# Nanobody variants against a Pseudomonas NIPSNAP domain-containing protein

Target, a NIPSNAP domain-containing protein from Pseudomonas: MITCHVRYVIDPYQLPAFENYSRQWIRVVTRMGGNHHGYFLPAEGANNIAYCLFSFSNLADYERYRSEAEVDPECVELVTQASEQKFILSYERSFLRPVLV

Starting nanobody, numbered sequentially along the chain: QVQLVESGGGSVQAGGSLRLSCAASGTTLNTYDWGWFRQAPGKEREGVAALLNIEGWTYYADSVKGRFTVSLDNAKNTVYLQMNSLKPEDTALYYCAAGRVPLRLLLRPSKYDYWGQGTQVTVSA

All structures and binding effects described here are computed rather than measured.

## 1. W57R

W57R, in CDR2, ranks far worse than the starting design, the initial baseline. The nanobody's Trp57 lies against a helical patch of the target formed by Ala69, Glu70, Cys75, Val76 and Val79. With arginine there, no reliable binding mode emerges. A flexible, charged chain is probably a poor substitute for a broad ring on this mostly nonpolar surface.

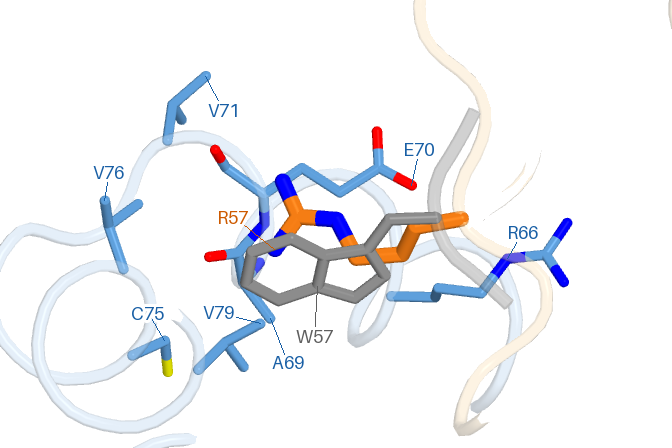
W57R overlaid on the earlier pose, with the old side chain in gray, the new one in orange and target residues, including Ala69, Glu70, Val76 and Val79, in blue. Here and below, any dashes link polar atoms that lie close in one sampled model; the description keeps to bonds found in a majority of the models.

## 2. L103F

L103F is predicted to impair binding severely. Leu103, in CDR3, hydrogen-bonds through its backbone to the target's helical Ser83. Phenylalanine could make that bond too, yet the variant cannot be placed with confidence. Its rigid ring may not fit so close to the helix.

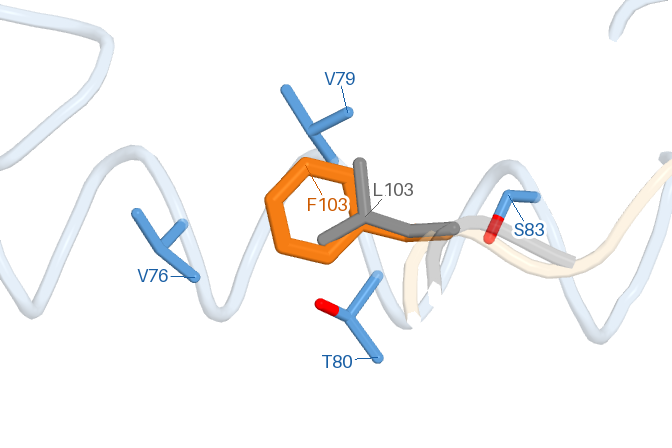
L103F overlaid on the earlier pose, near target Val76, Val79, Thr80 and Ser83.

## 3. L103G

With L103G, the modelled interface deteriorates sharply. The position of the nanobody becomes uncertain, and with it the backbone bond to target Ser83. Since both a bulkier side chain and none at all fare badly, leucine may supply a particular fit that steadies CDR3.

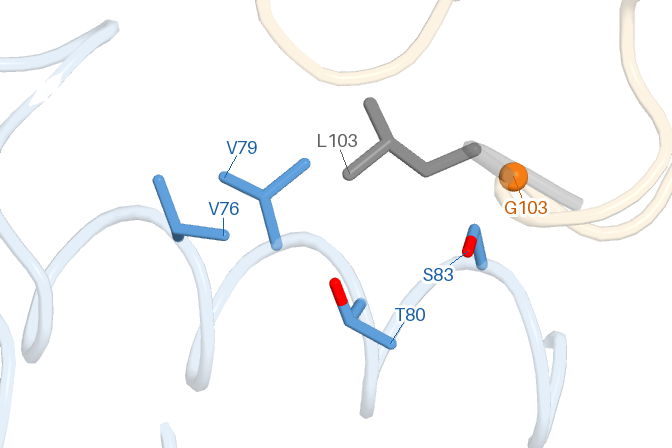
L103G with target Val76, Val79, Thr80 and Ser83.

## 4. L52I

L52I is predicted to be strongly deleterious. Leu52, in CDR2, only grazes the target's Val79 and Ser83, but the isoleucine variant has no dependable docked structure. Such marginal contacts do not explain so large an effect.

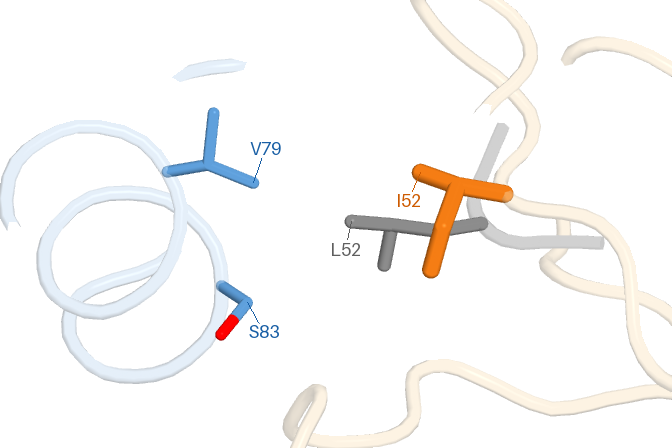
L52I overlaid on the earlier pose, beside target Val79 and Ser83.

## 5. I54F

I54F is predicted to be neutral. In CDR2, Ile54 rests on the target's Ala82 and Ser83. Phenylalanine keeps these contacts, extends to Val79 and the loop residue Ile88, and forms a backbone hydrogen bond to Arg93. The site evidently has room for a ring, but the wider contact brings no clear gain, and the starting design remains the baseline.

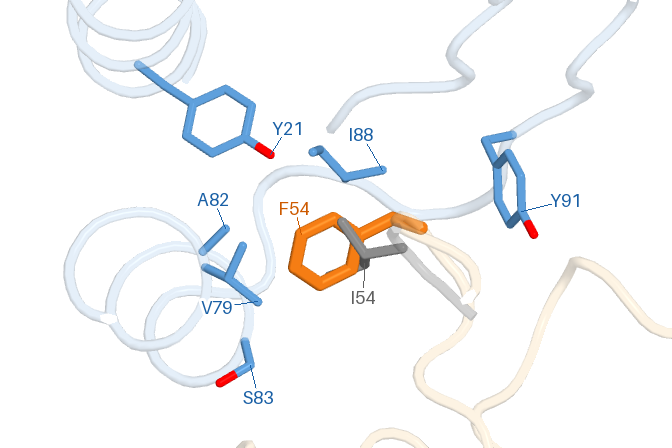
I54F among target Tyr21, Val79, Ala82, Ser83, Ile88 and Tyr91.

## 6. G56D

G56D is predicted to improve binding. Gly56, in CDR2, sits at the edge of contact with the target's Arg66, Tyr91 and Arg93. Aspartate forms a salt bridge with Arg93 and a hydrogen bond with Tyr91, both on a strand, while its backbone bonds to Arg66 and Tyr91. A short acidic side chain seems well matched to this arginine-flanked site. G56D enters the baseline.

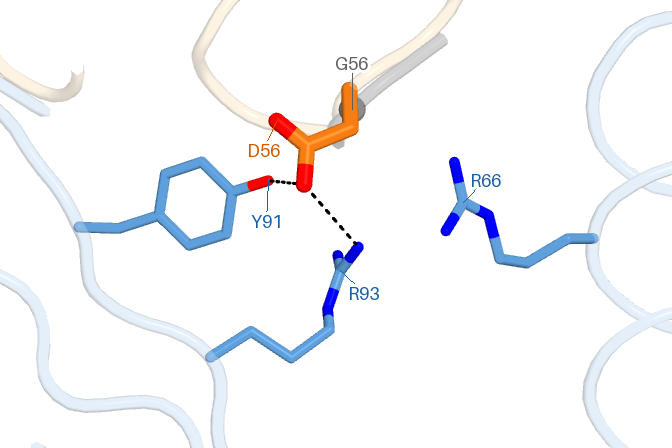
G56D with target Arg66, Tyr91 and Arg93.

## 7. D56N/P102I

D56N/P102I ranks far below the new baseline. Asparagine removes the charge that pairs Asp56 with target Arg93, while isoleucine replaces a CDR3 proline that lightly brushes target Ser83 and Glu84. No trustworthy complex is obtained, and this variant alone cannot show which mutation is responsible.

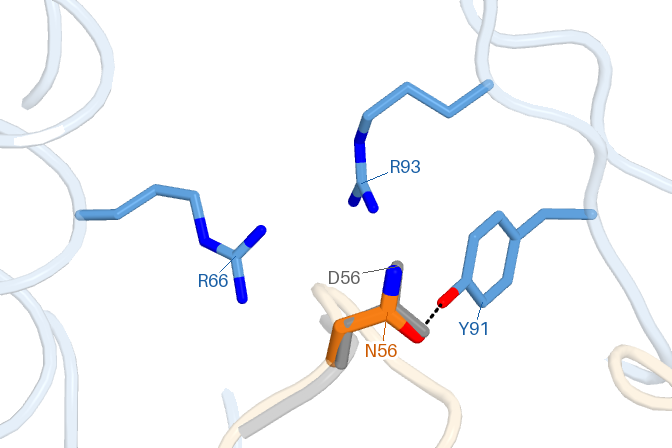
D56N with target Arg66, Tyr91 and Arg93.

## 8. R104D

R104D is predicted to bind much worse. Arg104, in CDR3, forms a salt bridge with Glu84 on a target helix, and the aspartate variant has no well-defined placement. Reversing the charge removes that attraction and probably adds repulsion between the acidic side chains.

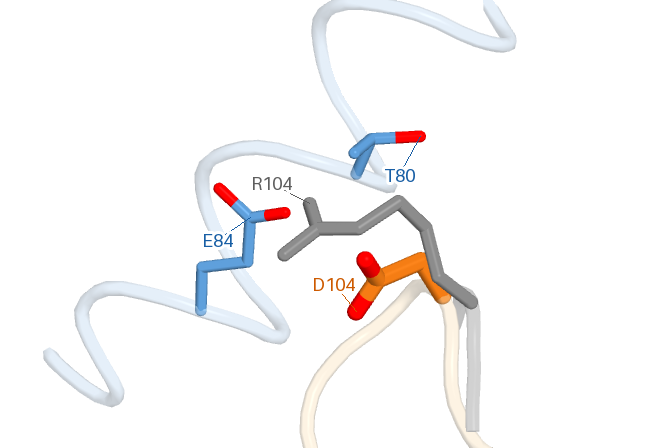
R104D overlaid on the earlier pose, near target Thr80 and Glu84.

## 9. R100Q

R100Q ranks worse than the baseline. Arg100, in CDR3, hydrogen-bonds to the backbone of target Ile88 and leans on Leu89, where a loop runs into a strand. With glutamine, the docking becomes uncertain. The shorter, neutral side chain can still donate hydrogen bonds but may lack the reach for these contacts.

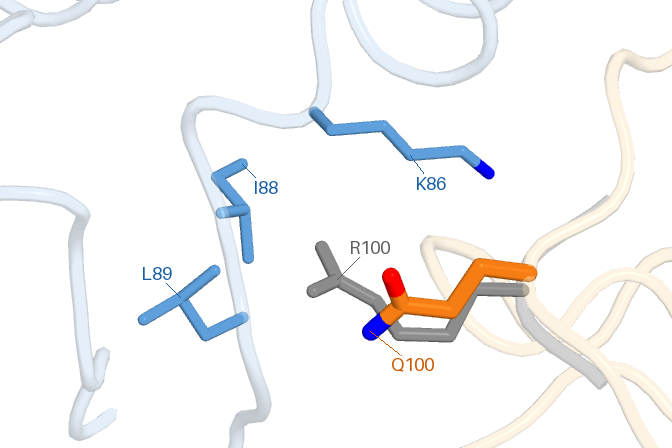
R100Q with target Lys86, Ile88 and Leu89.

## 10. P102I

On its own, P102I is predicted to be strongly deleterious. Although Pro102 makes only glancing contact with target Ser83 and Glu84, replacing it leaves no convincing binding mode. Proline restricts the backbone and may hold the neighbouring Leu103 and Arg104 in place. This mutation could account for the result of D56N/P102I, so the effect of D56N remains unknown.

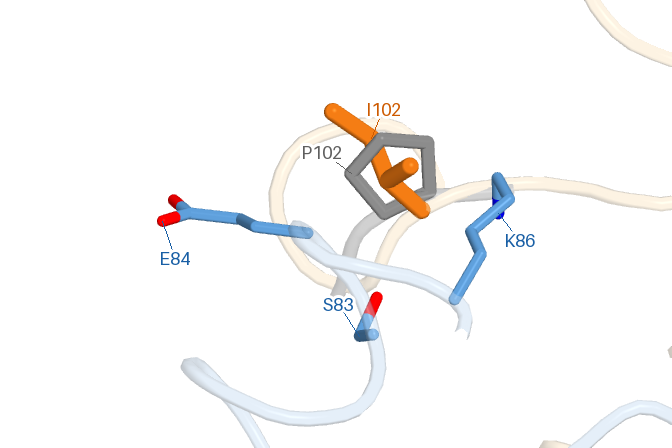
P102I near target Ser83, Glu84 and Lys86.

## 11. W57F/R104G

The modelled interface deteriorates badly with W57F/R104G. Phenylalanine offers a smaller ring to the target patch around Val76 and Val79, and glycine cannot form the salt bridge to target Glu84. The nanobody is no longer reliably positioned. Either loss could matter, and the variant does not separate them.

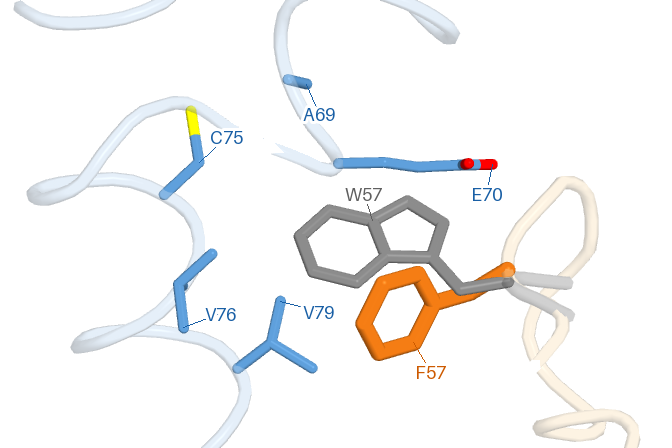
W57F overlaid on the earlier pose, against target Ala69, Glu70, Cys75, Val76 and Val79.

## 12. E55M

E55M is predicted to be beneficial. Glu55, in CDR2, hydrogen-bonds to target Tyr21, contacts Val79 and forms a salt bridge with Arg93. Methionine gives up these polar interactions, nestles against Trp25 and Val79, and gains a backbone hydrogen bond to Arg66.

A flexible nonpolar chain plausibly suits these hydrophobic helix residues better than a carboxylate does. The lost salt bridge may also be dispensable because the nanobody's Asp56 already pairs with Arg93. The baseline now carries E55M/G56D.

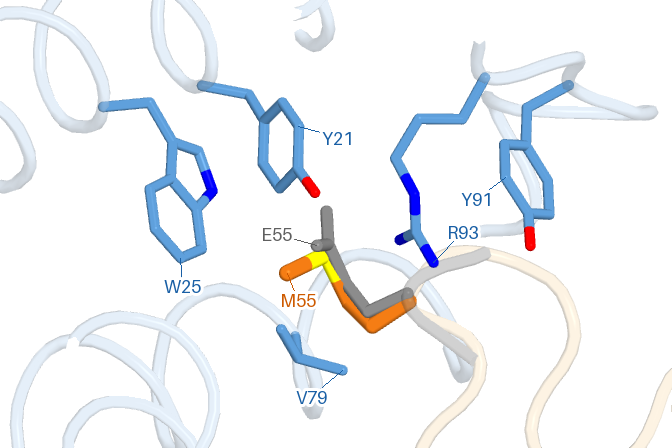
E55M among target Tyr21, Trp25, Val79, Tyr91 and Arg93.

## 13. V101I

V101I ranks about level with the baseline. At this CDR3 position, valine and isoleucine both just skim target Ser83. The extra carbon finds no new partner, which is consistent with the neutral outcome, and Val101 stays.

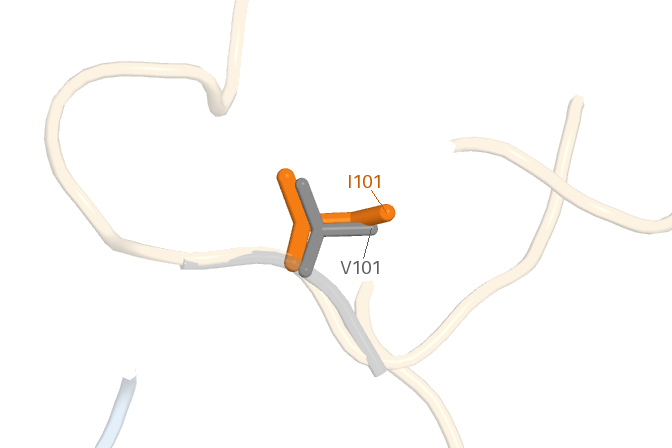
V101I, with no target residue close enough to be drawn.

## 14. T31R/I54F

T31R/I54F is predicted to bind better. In CDR1, Arg31 remains at the fringe of target Leu89 and Ser90, as threonine was. In this baseline, Ile54 contacts target Val79, Ala82 and Ile88; phenylalanine adds Ser83, Tyr91 and a backbone hydrogen bond to Arg93. Meanwhile, the nanobody's Met55 loses its backbone bond to target Arg66.

The added contacts are at position 54, but I54F alone was neutral in the starting design, and T31R has no separate test. The gain therefore belongs to the pair in this background, and both mutations join the baseline.

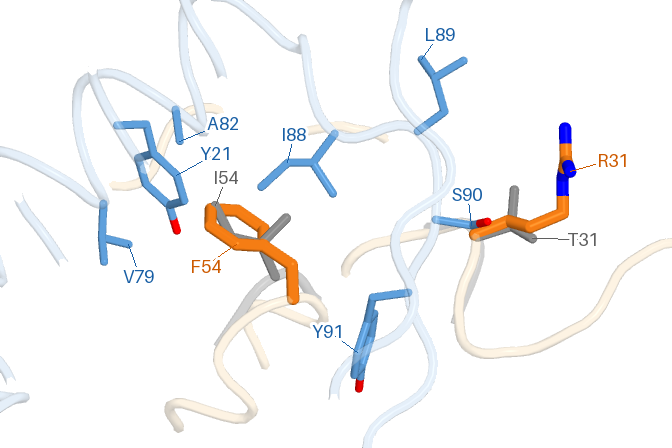
T31R and I54F with target residues including Val79, Ala82, Ile88, Leu89, Ser90 and Tyr91.

## 15. F54H

F54H is predicted to impair binding. Histidine keeps the contacts with target Ile88 and Tyr91 and the backbone bond to Arg93, and it both touches and hydrogen-bonds to Tyr21. The nanobody's Arg100 also gains a bond to the backbone of target Lys86. However, the packing against Val79, Ala82 and Ser83 disappears. The new hydrogen bonds apparently do not make up for a smaller, more polar ring in a largely hydrophobic site.

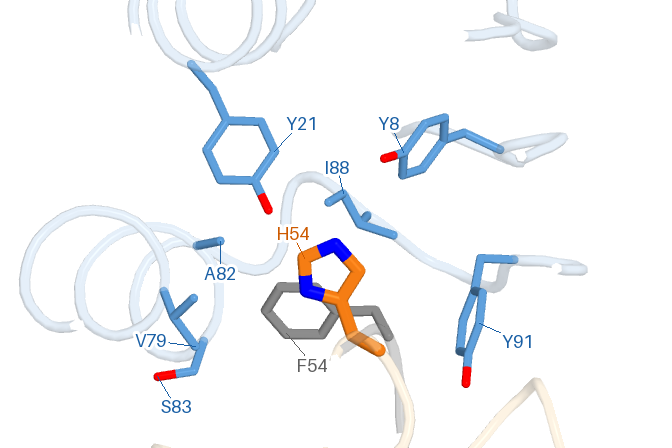
F54H among target residues including Tyr21, Val79, Ala82, Ser83, Ile88 and Tyr91.

## 16. R100K/L103I

R100K/L103I ranks far worse. Arg100 has only faint contact with target Lys86 and Leu89 in this baseline, whereas lysine hydrogen-bonds to the Leu89 backbone. Ile103 retains leucine's contact with target Thr80 and its backbone bond to Ser83, and adds packing against Ser83. These contacts do not explain the drop, and neither mutation can be singled out.

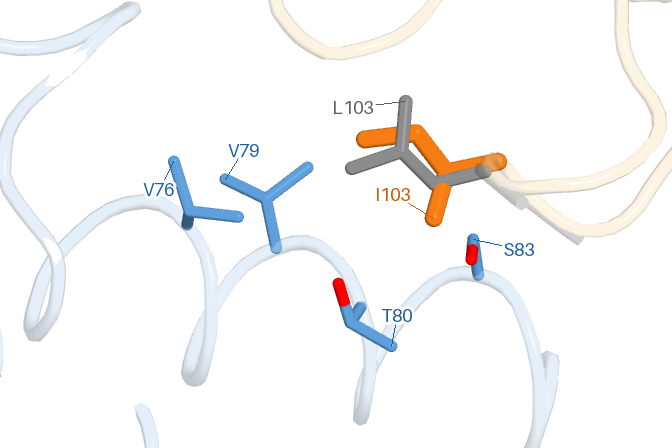
L103I with target Val76, Val79, Thr80 and Ser83.

## 17. L52I

In the current baseline, L52I is predicted to be neutral. Leucine is only loosely in touch with target Val79 and Ser83, while isoleucine sits more firmly against Val79 without a clear benefit. The same mutation was strongly deleterious in the starting design, so the remodelled CDR2 may be more tolerant of it. Leu52 is retained.

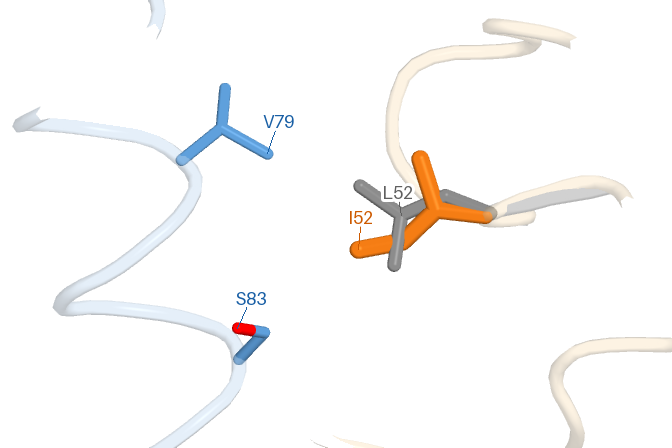
L52I beside target Val79 and Ser83.

## 18. D56W

D56W is predicted to bind far worse. Tryptophan keeps the backbone bond to target Arg66 but loses the salt bridge to Arg93 and both the hydrogen bond and the packing with Tyr91. Its neighbours change too: Phe54 leaves target Ala82, Ser83 and Ile88 and meets Trp25, while Met55 gains packing and a backbone bond with target Arg66. The bulky ring seems to displace CDR2 as well as removing a useful charge.

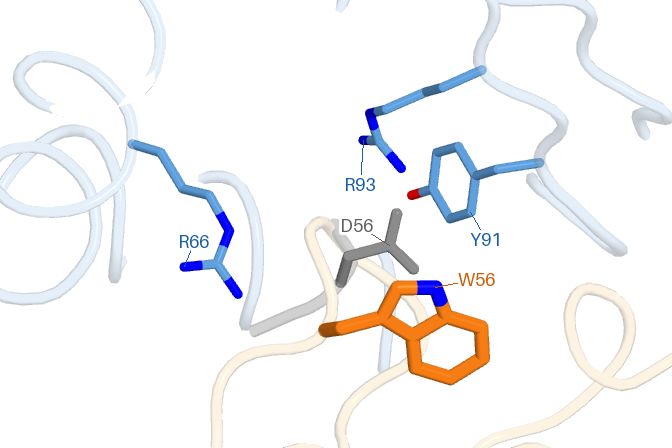
D56W with target Arg66, Tyr91 and Arg93.

## The best design and what the target favors

The best design carries T31R/I54F/E55M/G56D. It ranks far better than the start, and its interface is predicted with moderate confidence.

Final sequence: QVQLVESGGGSVQAGGSLRLSCAASGTTLNRYDWGWFRQAPGKEREGVAALLNFMDWTYYADSVKGRFTVSLDNAKNTVYLQMNSLKPEDTALYYCAAGRVPLRLLLRPSKYDYWGQGTQVTVSA

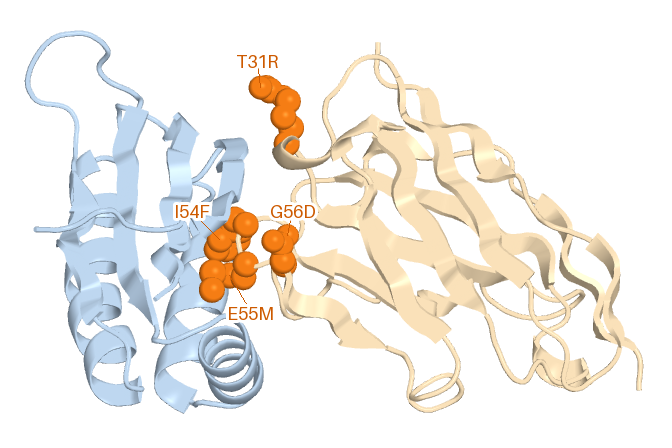
The whole final complex, with the target in pale blue, the nanobody in pale orange and the side chains that differ from the start as orange spheres.

The predictions favor a CDR2 that combines hydrophobic packing with a well-placed negative charge. Trp57 spreads a broad ring over the target patch of Ala69, Glu70, Cys75, Val76 and Val79, and Met55 offers a nonpolar chain to target Trp25 and Val79. Phe54 fills the space among target Val79, Ala82, Ser83, Ile88 and Tyr91, although its gain appears only alongside Arg31 in the later background. Position 56 favors a short acid that engages target Arg93 and Tyr91. The nanobody's Asn30 and Asn53 also pack and hydrogen-bond with Tyr91, but their side-chain preferences are untested.

In CDR3, the predictions favor keeping the starting residues. Pro102 lies against target Glu84 and probably shapes the loop, Leu103 meets target Thr80 and Ser83, and Arg104 supplies a positive partner for Glu84. Arginine is also preferred to glutamine at 100, despite its marginal contact in the final model.

The changes to avoid, on these predictions, are arginine at 57, a polar ring such as histidine at 54, a bulky ring at 56, isoleucine at 102, phenylalanine or glycine at 103, and a negative charge facing the target's Glu84.